Biochemist: A glutamate at the end of a helix stands out in this site, facing a pair of the binder's arginines. The target is a bacterial lysozyme family protein, possibly just one domain of it, and the starting design is a 64-residue minibinder.

Target sequence: QLSVSQEVLNYQKLVNKYAKENHISEYSDYLLAIMQVETGGKGQDVMQSSESLGLAPNSLSPEASIKQACIYFSQMVTKMKREDSDIESVVQSYNYGSGFLDYVIKNGKKYSYELATTFAKEKSGGRKVPYHNEIAAIKGYWRYAYGNQFYVLLVKQYLKQEAPKFDDKIVQKIMD

Starting binder sequence: VNAFTPAERAYVDKHGRRDGRYFAAALRRTGRSVEDFSEDELEALYAAFLEENGDKLNTPEFFQ

Predicted structure:
């Protein structure tokens, strides 16, 4: 398990505030992990949430970015709970856009890496780009040119170790 | 100024928040938009953009 940066920790009170306002306090650690993956807590639009408003990149102040991230995340959490999906689908959808959550719901309701790659392959027309991140080592250091198919794995690096589940070996192998 | 035009939003919906969105933003920094180009011109520019930036687009440093 990796630790989030001090810059991310400095925003913990604001994240907790807006998570509470949006009834997603149980996911505050996910929001901090997302901030770490997106920006490391640096810059202005620290959650990269301006996209959910149809704005150009980096157009929100830190507090506005956190507020909007919680609003956007909570909207997807509400749909997830209504449709009996899972939190990993919401996390991936933070990167891909909420259309991915709709896609998962129509395709068995549960997140999988295969669904994330199938969606990105279709959206990118199969176009691949280099991705020299160690999270992608086992796949040969590439991604589809549509968002980041490794996003859930990247976010989970900063979360507490969960109790073992069926696919825990995939996560453990990458983290090892 | 910060809001994307309908054409830019359509481009982002097609190509995604990272690759497509940052390409559209890069065009904006030159005073242009996706609607200023033919489809063939956009594809050539996008391919060049991805070749130059695709590896870096999903790092925290790129977004600063």
């Amino acid at each position: 398990q990796l630790s989030v940066s001090q810059e991310v920790l400095n925003y913990q009170k604001l994240v907790n505030k807006y998570a509470k306002e949006n009834h997603i306090s149980e996911y505050s650690d996910y929001l901090l992990a997302i901030m770490q993956v997106e920006t490391g807590g640096k810059g202005q639009d620290v959650m990269q949430s301006s996209e959910s408003l149809g704005l150009a990149p980096n157009s929100l102040s830190p507090e506005a970015s956190i507020k909007q991230a919680c609003i956007y995340f909570s909207q997807m959490v509400t749909k997830m709970k209504r449709e009996d999906s899972d939190i990993e689908s919401v996390v991936q959808s933070y990167n891909y856009g909420s259309g991915f959550l709709d896609y998962v719901i129509k395709n068995g309701k549960k997140y999988s890496y295969e669904l994330a790659t199938t969606f990105a392959k279709e959206k990118s027309g199969g176009r691949k780009v280099p991705y020299h991140n160690e999270i992608a080592a086992i796949k040969g250091y590439w991604r589809y040119a549509y968002g980041n198919q490794f996003y859930v794995l990247l976010v989970k690096q900063y979360l507490k170790q969960e109790a073992p589940k069926f696919d825990d070996k995939i996560v453990q192998k990458i983290m090892d | 100024v910060n809001a994307f035009t309908p054409a830019e939003r359509a481009y982002v919906d097609k190509h995604g928040r990272r690759d497509g969105r940052y390409f559209a933003a890069a065009l904006r920094r030159t005073g242009r938009s996706v609607e200023d180009f033919s489809e063939d011109e956009l594809e050539a520019l996008y391919a060049a953009f991805l070749e130059e930036n695709g590896d870096k687009l999903n790092t925290p440093e790129f977004f600063q």

Structural biologist: That glutamate is the target's Glu38, and it forms salt bridges with binder Arg17 and Arg18. These structures and binding effects all come from models, so experiments could show something different.

Biochemist: What does the mutation Gly16Met do, in the loop just before the binder's second helix?

Structural biologist: Computed binding goes down sharply. Gly16 only grazes the target's Tyr146, and with methionine there is no reliable bound structure. The backbone may need a shape that glycine adopts easily, or there may be no room for a side chain.

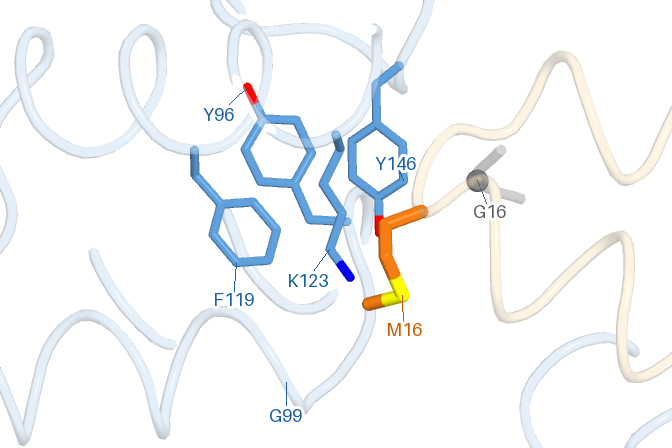
Gly16Met overlaid on the earlier pose near target Lys123 and Tyr146, with the old residue in gray, the new one in orange and target residues in blue. These views use one predicted model apiece and draw its polar contacts as dashes; only those that persist from model to model count as bonds in the text.

Biochemist: And Asn58Leu, in the loop after the binder's third helix?

Structural biologist: It is predicted to improve binding, and this variant becomes the working design. The asparagine rests against the target's Tyr131 and Asn148, while leucine lies against Arg143 and Asn148. The asparagine makes no hydrogen bond to the target, so a nonpolar group probably fits better beside the hydrocarbon stretch of Arg143.

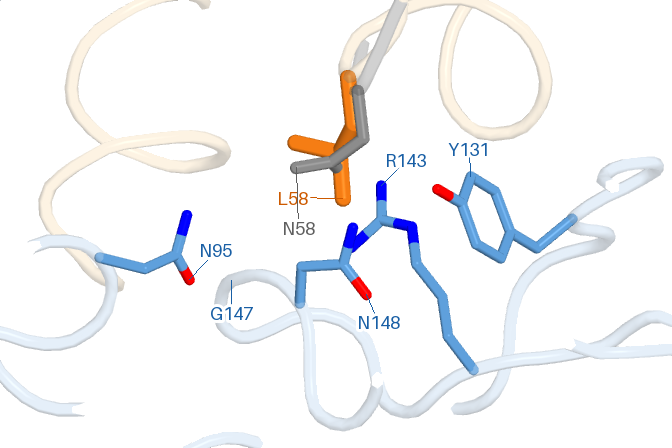
Asn58Leu among target Tyr131, Arg143 and Asn148.

Biochemist: With Leu58 in place, how does Tyr22Arg in the second helix fare?

Structural biologist: The predicted effect is strongly negative. Tyr22 hydrogen-bonds to the target's Gln48 and leans on its Pro57, whereas the arginine variant cannot be placed with confidence. Aromatic rings sit well against proline, and a flexible, charged chain is probably a poor substitute.

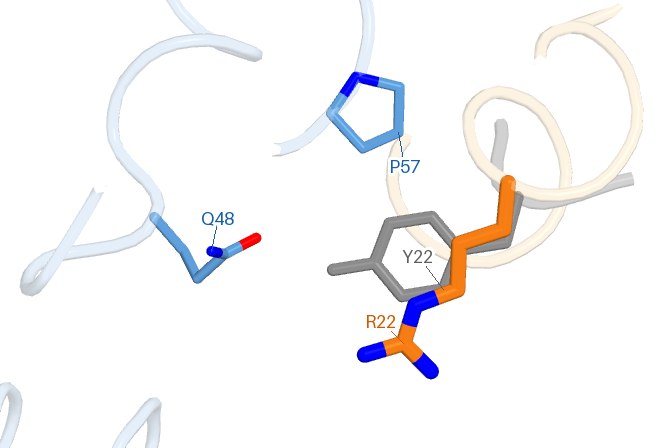
Tyr22Arg overlaid on the earlier pose, beside target Gln48 and Pro57.

Biochemist: What about Asp55Asn, in the binder's third helix?

Structural biologist: Computed binding goes down, so Asp55 stays. Both residues touch the target's Pro130 and His132 and hydrogen-bond to the His132 backbone, but here only aspartate also bonds to the histidine side chain. Since the shapes are so similar, the missing negative charge is the likely cause.

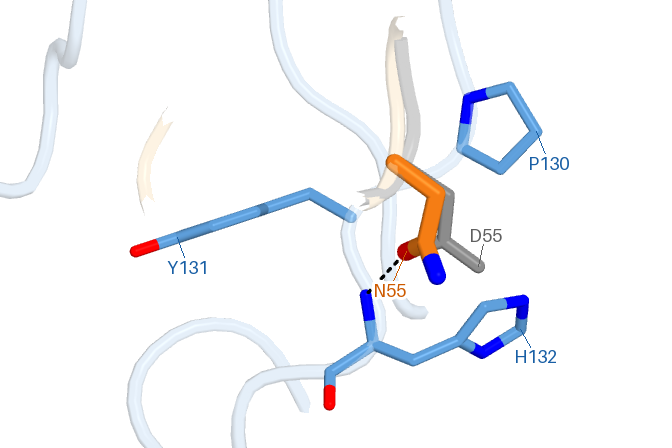
Asp55Asn next to target Pro130, Tyr131 and His132.

Biochemist: What happens with Arg18Tyr, at the start of the second helix?

Structural biologist: That mutation is predicted to impair binding severely. Arg18 pairs with the target's Glu38 and touches Gly147, and the tyrosine variant has no dependable placement. A broad, rigid ring may be hard to accommodate in this polar part of the site.

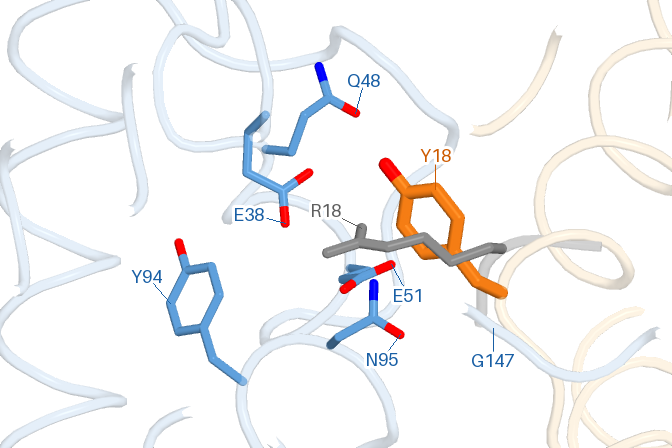
Arg18Tyr overlaid on the earlier pose, with target Glu38, Asn95 and Gly147.

Biochemist: And its neighbor, with Asp19Leu?

Structural biologist: Computed binding goes down steeply. Asp19 forms a salt bridge with the target's Arg143, contacts Ala145 and hydrogen-bonds to the backbone of Gly147. Leucine can supply neither the charge nor the hydrogen bonding, which may be why no convincing complex emerges.

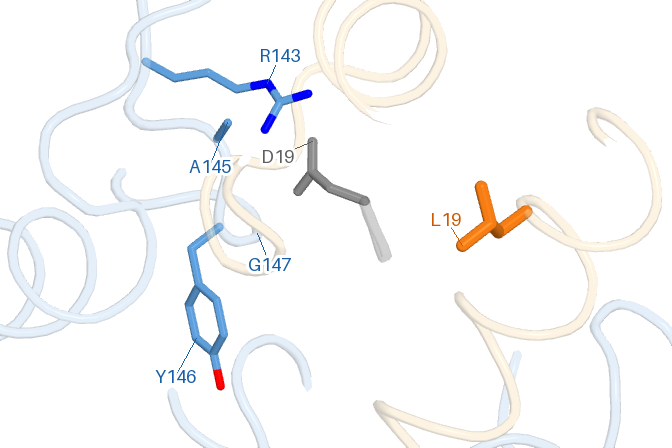
Asp19Leu overlaid on the earlier pose, facing target Arg143, Ala145 and Gly147.

Biochemist: How does a small polar residue do there, as in Asp19Ser?

Structural biologist: The predicted effect is again very negative, with no trustworthy bound structure. Serine can hydrogen-bond, but it is shorter than aspartate and cannot form a salt bridge with the target's Arg143. Polarity alone seems insufficient, and Asp19 is retained.

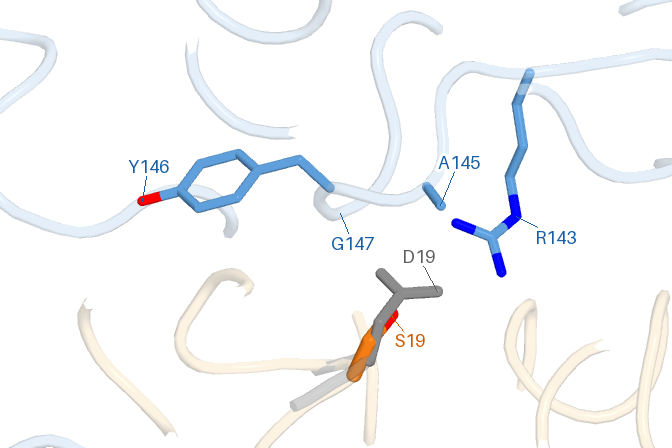
Asp19Ser overlaid on the earlier pose, near target Arg143, Tyr146 and Gly147.

Biochemist: Further along that helix, what does Arg21Phe do?

Structural biologist: It is predicted to impair binding greatly. Arg21 hydrogen-bonds to the target's Ser50 and to the backbone of Leu55 and Ala56, while lying against Glu51 and Pro57. Phenylalanine still touches Glu51, Ala56 and Pro57, but the hydrogen bonds vanish. Filling the space apparently cannot replace a group that donates to those oxygens.

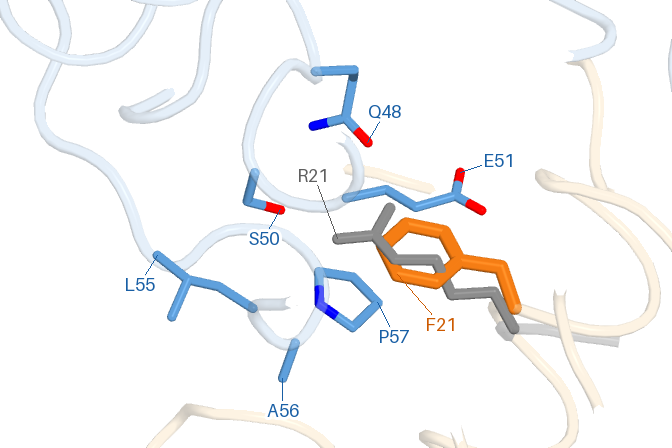
Arg21Phe with target Ser50, Glu51, Leu55, Ala56 and Pro57.

Biochemist: Returning to binder position 18, what about Arg18Asn?

Structural biologist: Computed binding goes up, and Asn18 joins Leu58 in the working design. The asparagine gives up the salt bridge with the target's Glu38, keeps the contact with Gly147 and adds a hydrogen bond to Asn95. Meanwhile binder Arg17 regains its Glu38 salt bridge and its bond to the Gln48 backbone, both missing from the previous working design, and Tyr22 loses its bond to Gln48. A compact polar residue may fit here while leaving Glu38 to Arg17, so the tyrosine's problem is probably not just the lost charge.

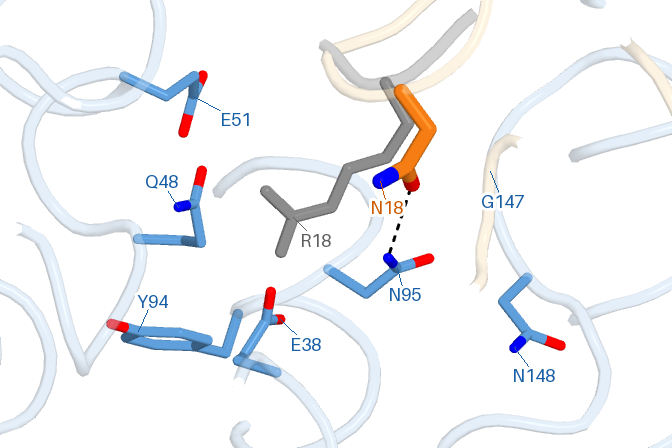
Arg18Asn among target Glu38, Gln48, Asn95 and Gly147.

Biochemist: On that new background, how does Gly16Ala fare?

Structural biologist: The predicted effect is heavily negative. Even a methyl group in place of the glycine, which has only a faint contact with the target's Tyr146, leaves the complex uncertain. Taken with methionine, this suggests a need for glycine's backbone freedom or tiny size.

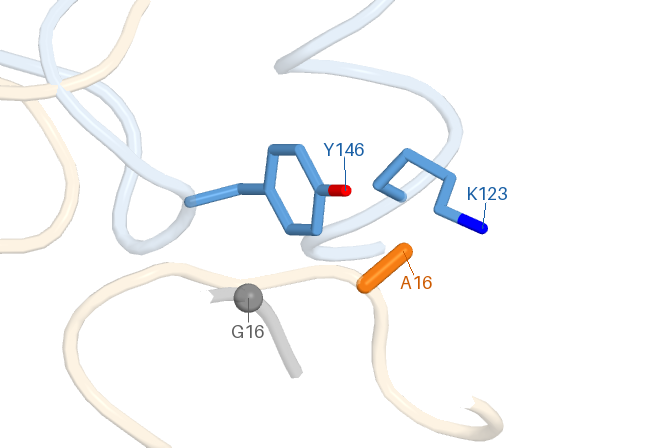
Gly16Ala overlaid on the earlier pose, near target Lys123 and Tyr146.

Biochemist: And Tyr22Arg, now that Asn18 is present?

Structural biologist: Computed binding again goes down a long way. This time a bound structure is modelled, in which arginine hydrogen-bonds to the target's Gln48 but loses the tyrosine's contact with Pro57. Binder Phe4 picks up Pro57 and Leu50 picks up target Val129, without making up the difference. Both results suggest that the ring against proline matters more than a bond to Gln48.

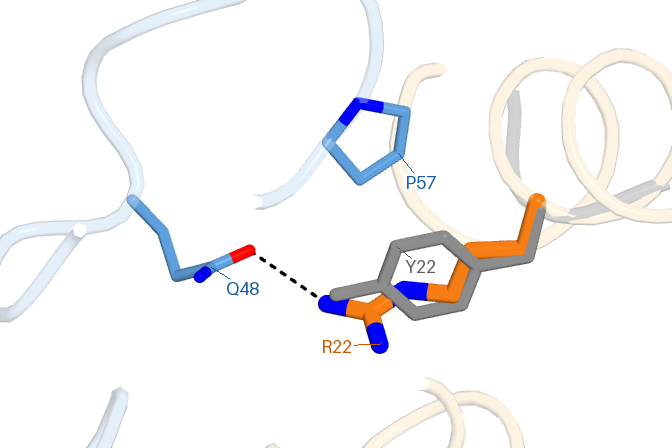
Tyr22Arg beside target Gln48 and Pro57.

Biochemist: What does Arg28Glu do, later in the second helix?

Structural biologist: It is predicted to impair binding badly. Arg28 merely brushes the target's Ala56, yet the glutamate variant has no credible placement, so the contacts do not explain the result. Reversing the charge might disturb the binder's own fold or its overall attraction to the target.

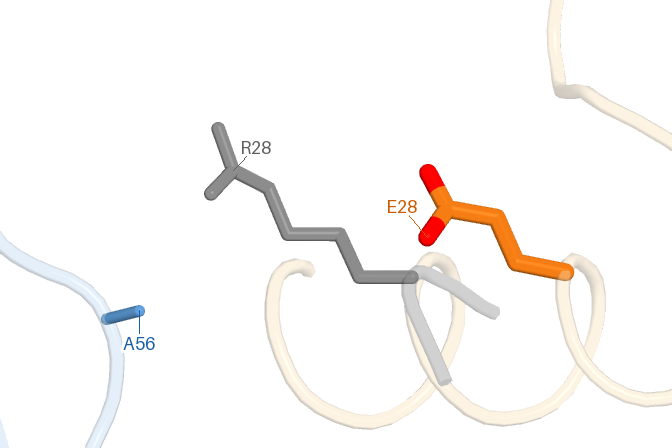
Arg28Glu overlaid on the earlier pose, near target Ala56.

Biochemist: How does Asp55Asn behave alongside Asn18?

Structural biologist: The predicted effect is negative, and large this time. Yet asparagine keeps the aspartate's contacts, including the bond to the target's His132 side chain, and adds a backbone hydrogen bond with Pro130. Binder Phe4 also gains contact with Pro57, and Tyr22 bonds to Gln48. These contacts do not account for the drop. What both Asn55 variants share is the lost charge, which remains the likeliest reason.

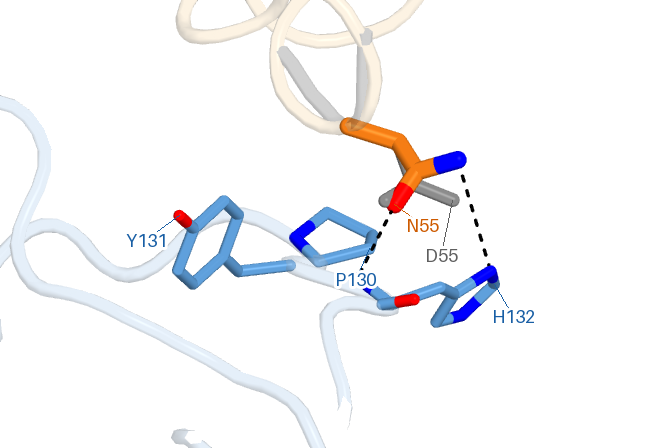
Asp55Asn on the Asn18 background, with target Pro130, Tyr131 and His132.

Biochemist: What about Ala47Glu, in the third helix?

Structural biologist: Computed binding is essentially unchanged, so Ala47 stays. Alanine hardly reaches the target's Arg127, while glutamate lies against it and forms a salt bridge. Binder Glu43 already pairs with that arginine, and another partner may add little once the cost of shedding water is paid.

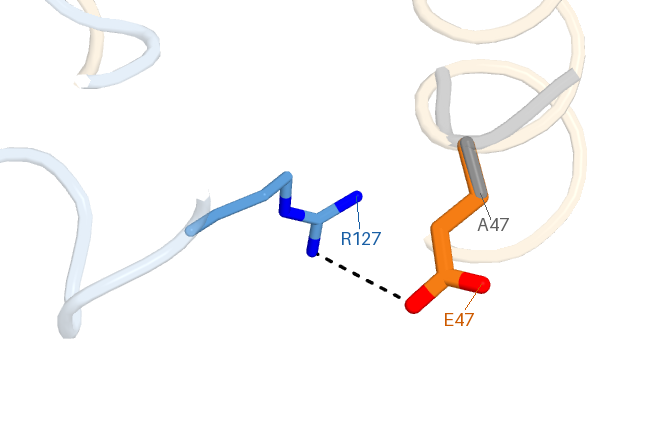
Ala47Glu beside target Arg127.

Biochemist: And Phe63Tyr, in the binder's tail?

Structural biologist: The predicted effect is neutral, and Phe63 is kept. Its backbone hydrogen bond to the target's Asn58 gives way to a tyrosine contact with Gln48. Binder Arg17 shifts its hydrogen bond from the backbone of Gln48 to that of Tyr94, Tyr22 bonds to Gln48, and Pro60 loses touch with Glu38. The gains and losses seem to cancel.

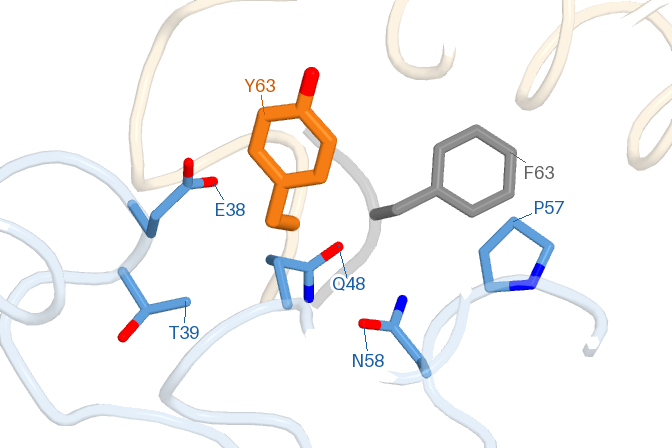
Phe63Tyr with target Glu38, Gln48, Pro57 and Asn58.

Biochemist: What happens with Asp19Glu, which keeps the charge?

Structural biologist: Computed binding goes down drastically, and the variant cannot be positioned reliably. Aspartate pairs with the target's Arg143, touches Ala145 and bonds to the backbone of Tyr146 and Gly147. An extra methylene probably pushes the carboxylate out of that arrangement. Together with leucine and serine, this suggests that both charge and length matter.

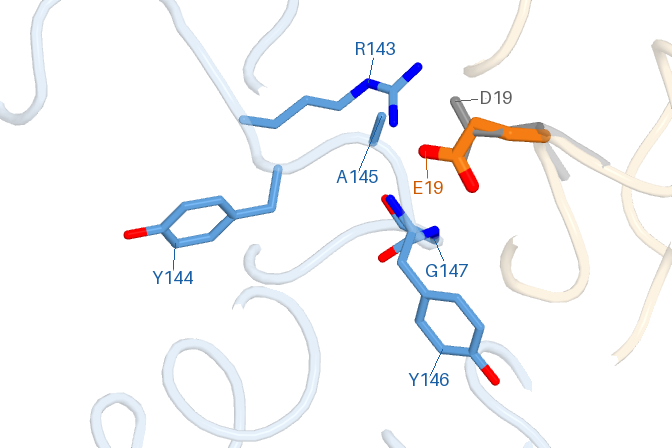
Asp19Glu overlaid on the earlier pose, facing target Arg143, Ala145, Tyr146 and Gly147.

Biochemist: Which design comes out best overall?

Structural biologist: The one carrying Arg18Asn and Asn58Leu. Its predicted binding is far better than the starting design's, and its interface is modelled with confidence.

Final binder sequence: VNAFTPAERAYVDKHGRNDGRYFAAALRRTGRSVEDFSEDELEALYAAFLEENGDKLLTPEFFQ

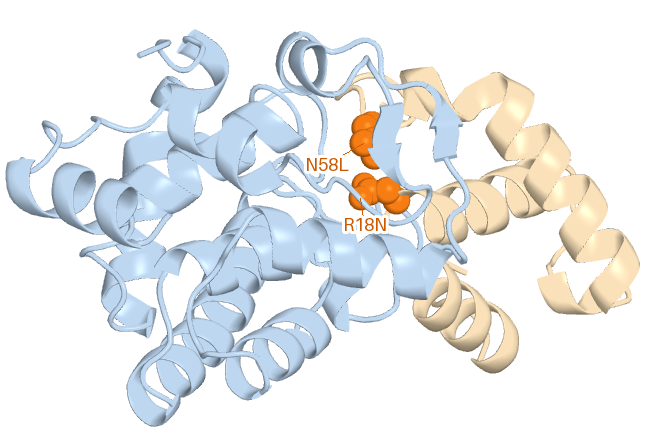
The whole final complex, with the target in pale blue, the binder in pale orange and the changed side chains, Asn18 and Leu58, as orange spheres.

Biochemist: So what does this target want from a binder?

Structural biologist: The predictions favor a precise polar cluster around the start of the second helix. That means glycine at 16, a compact polar asparagine at 18 for target Asn95, aspartate at 19 for Arg143 and the nearby backbone, and arginine at 21 for Ser50 and the loop beyond it. They also favor tyrosine at 22 against target Pro57, a negative charge at 55 beside His132, and nonpolar leucine at 58 against Tyr131, Arg143 and Asn148. Binder Arg17 pairs with Glu38, Glu43 pairs with Arg127, and Asn2 and Phe4 make backbone bonds to the target, though no variant tests those positions.

The predictions argue against a side chain at 16, an aromatic ring at 18 or 21, arginine at 22, charge reversal at 28, a neutral amide at 55, and even a close substitute for Asp19. An extra salt bridge at 47 or a hydroxyl at 63 brings no expected gain, so a new contact does not by itself make a better design.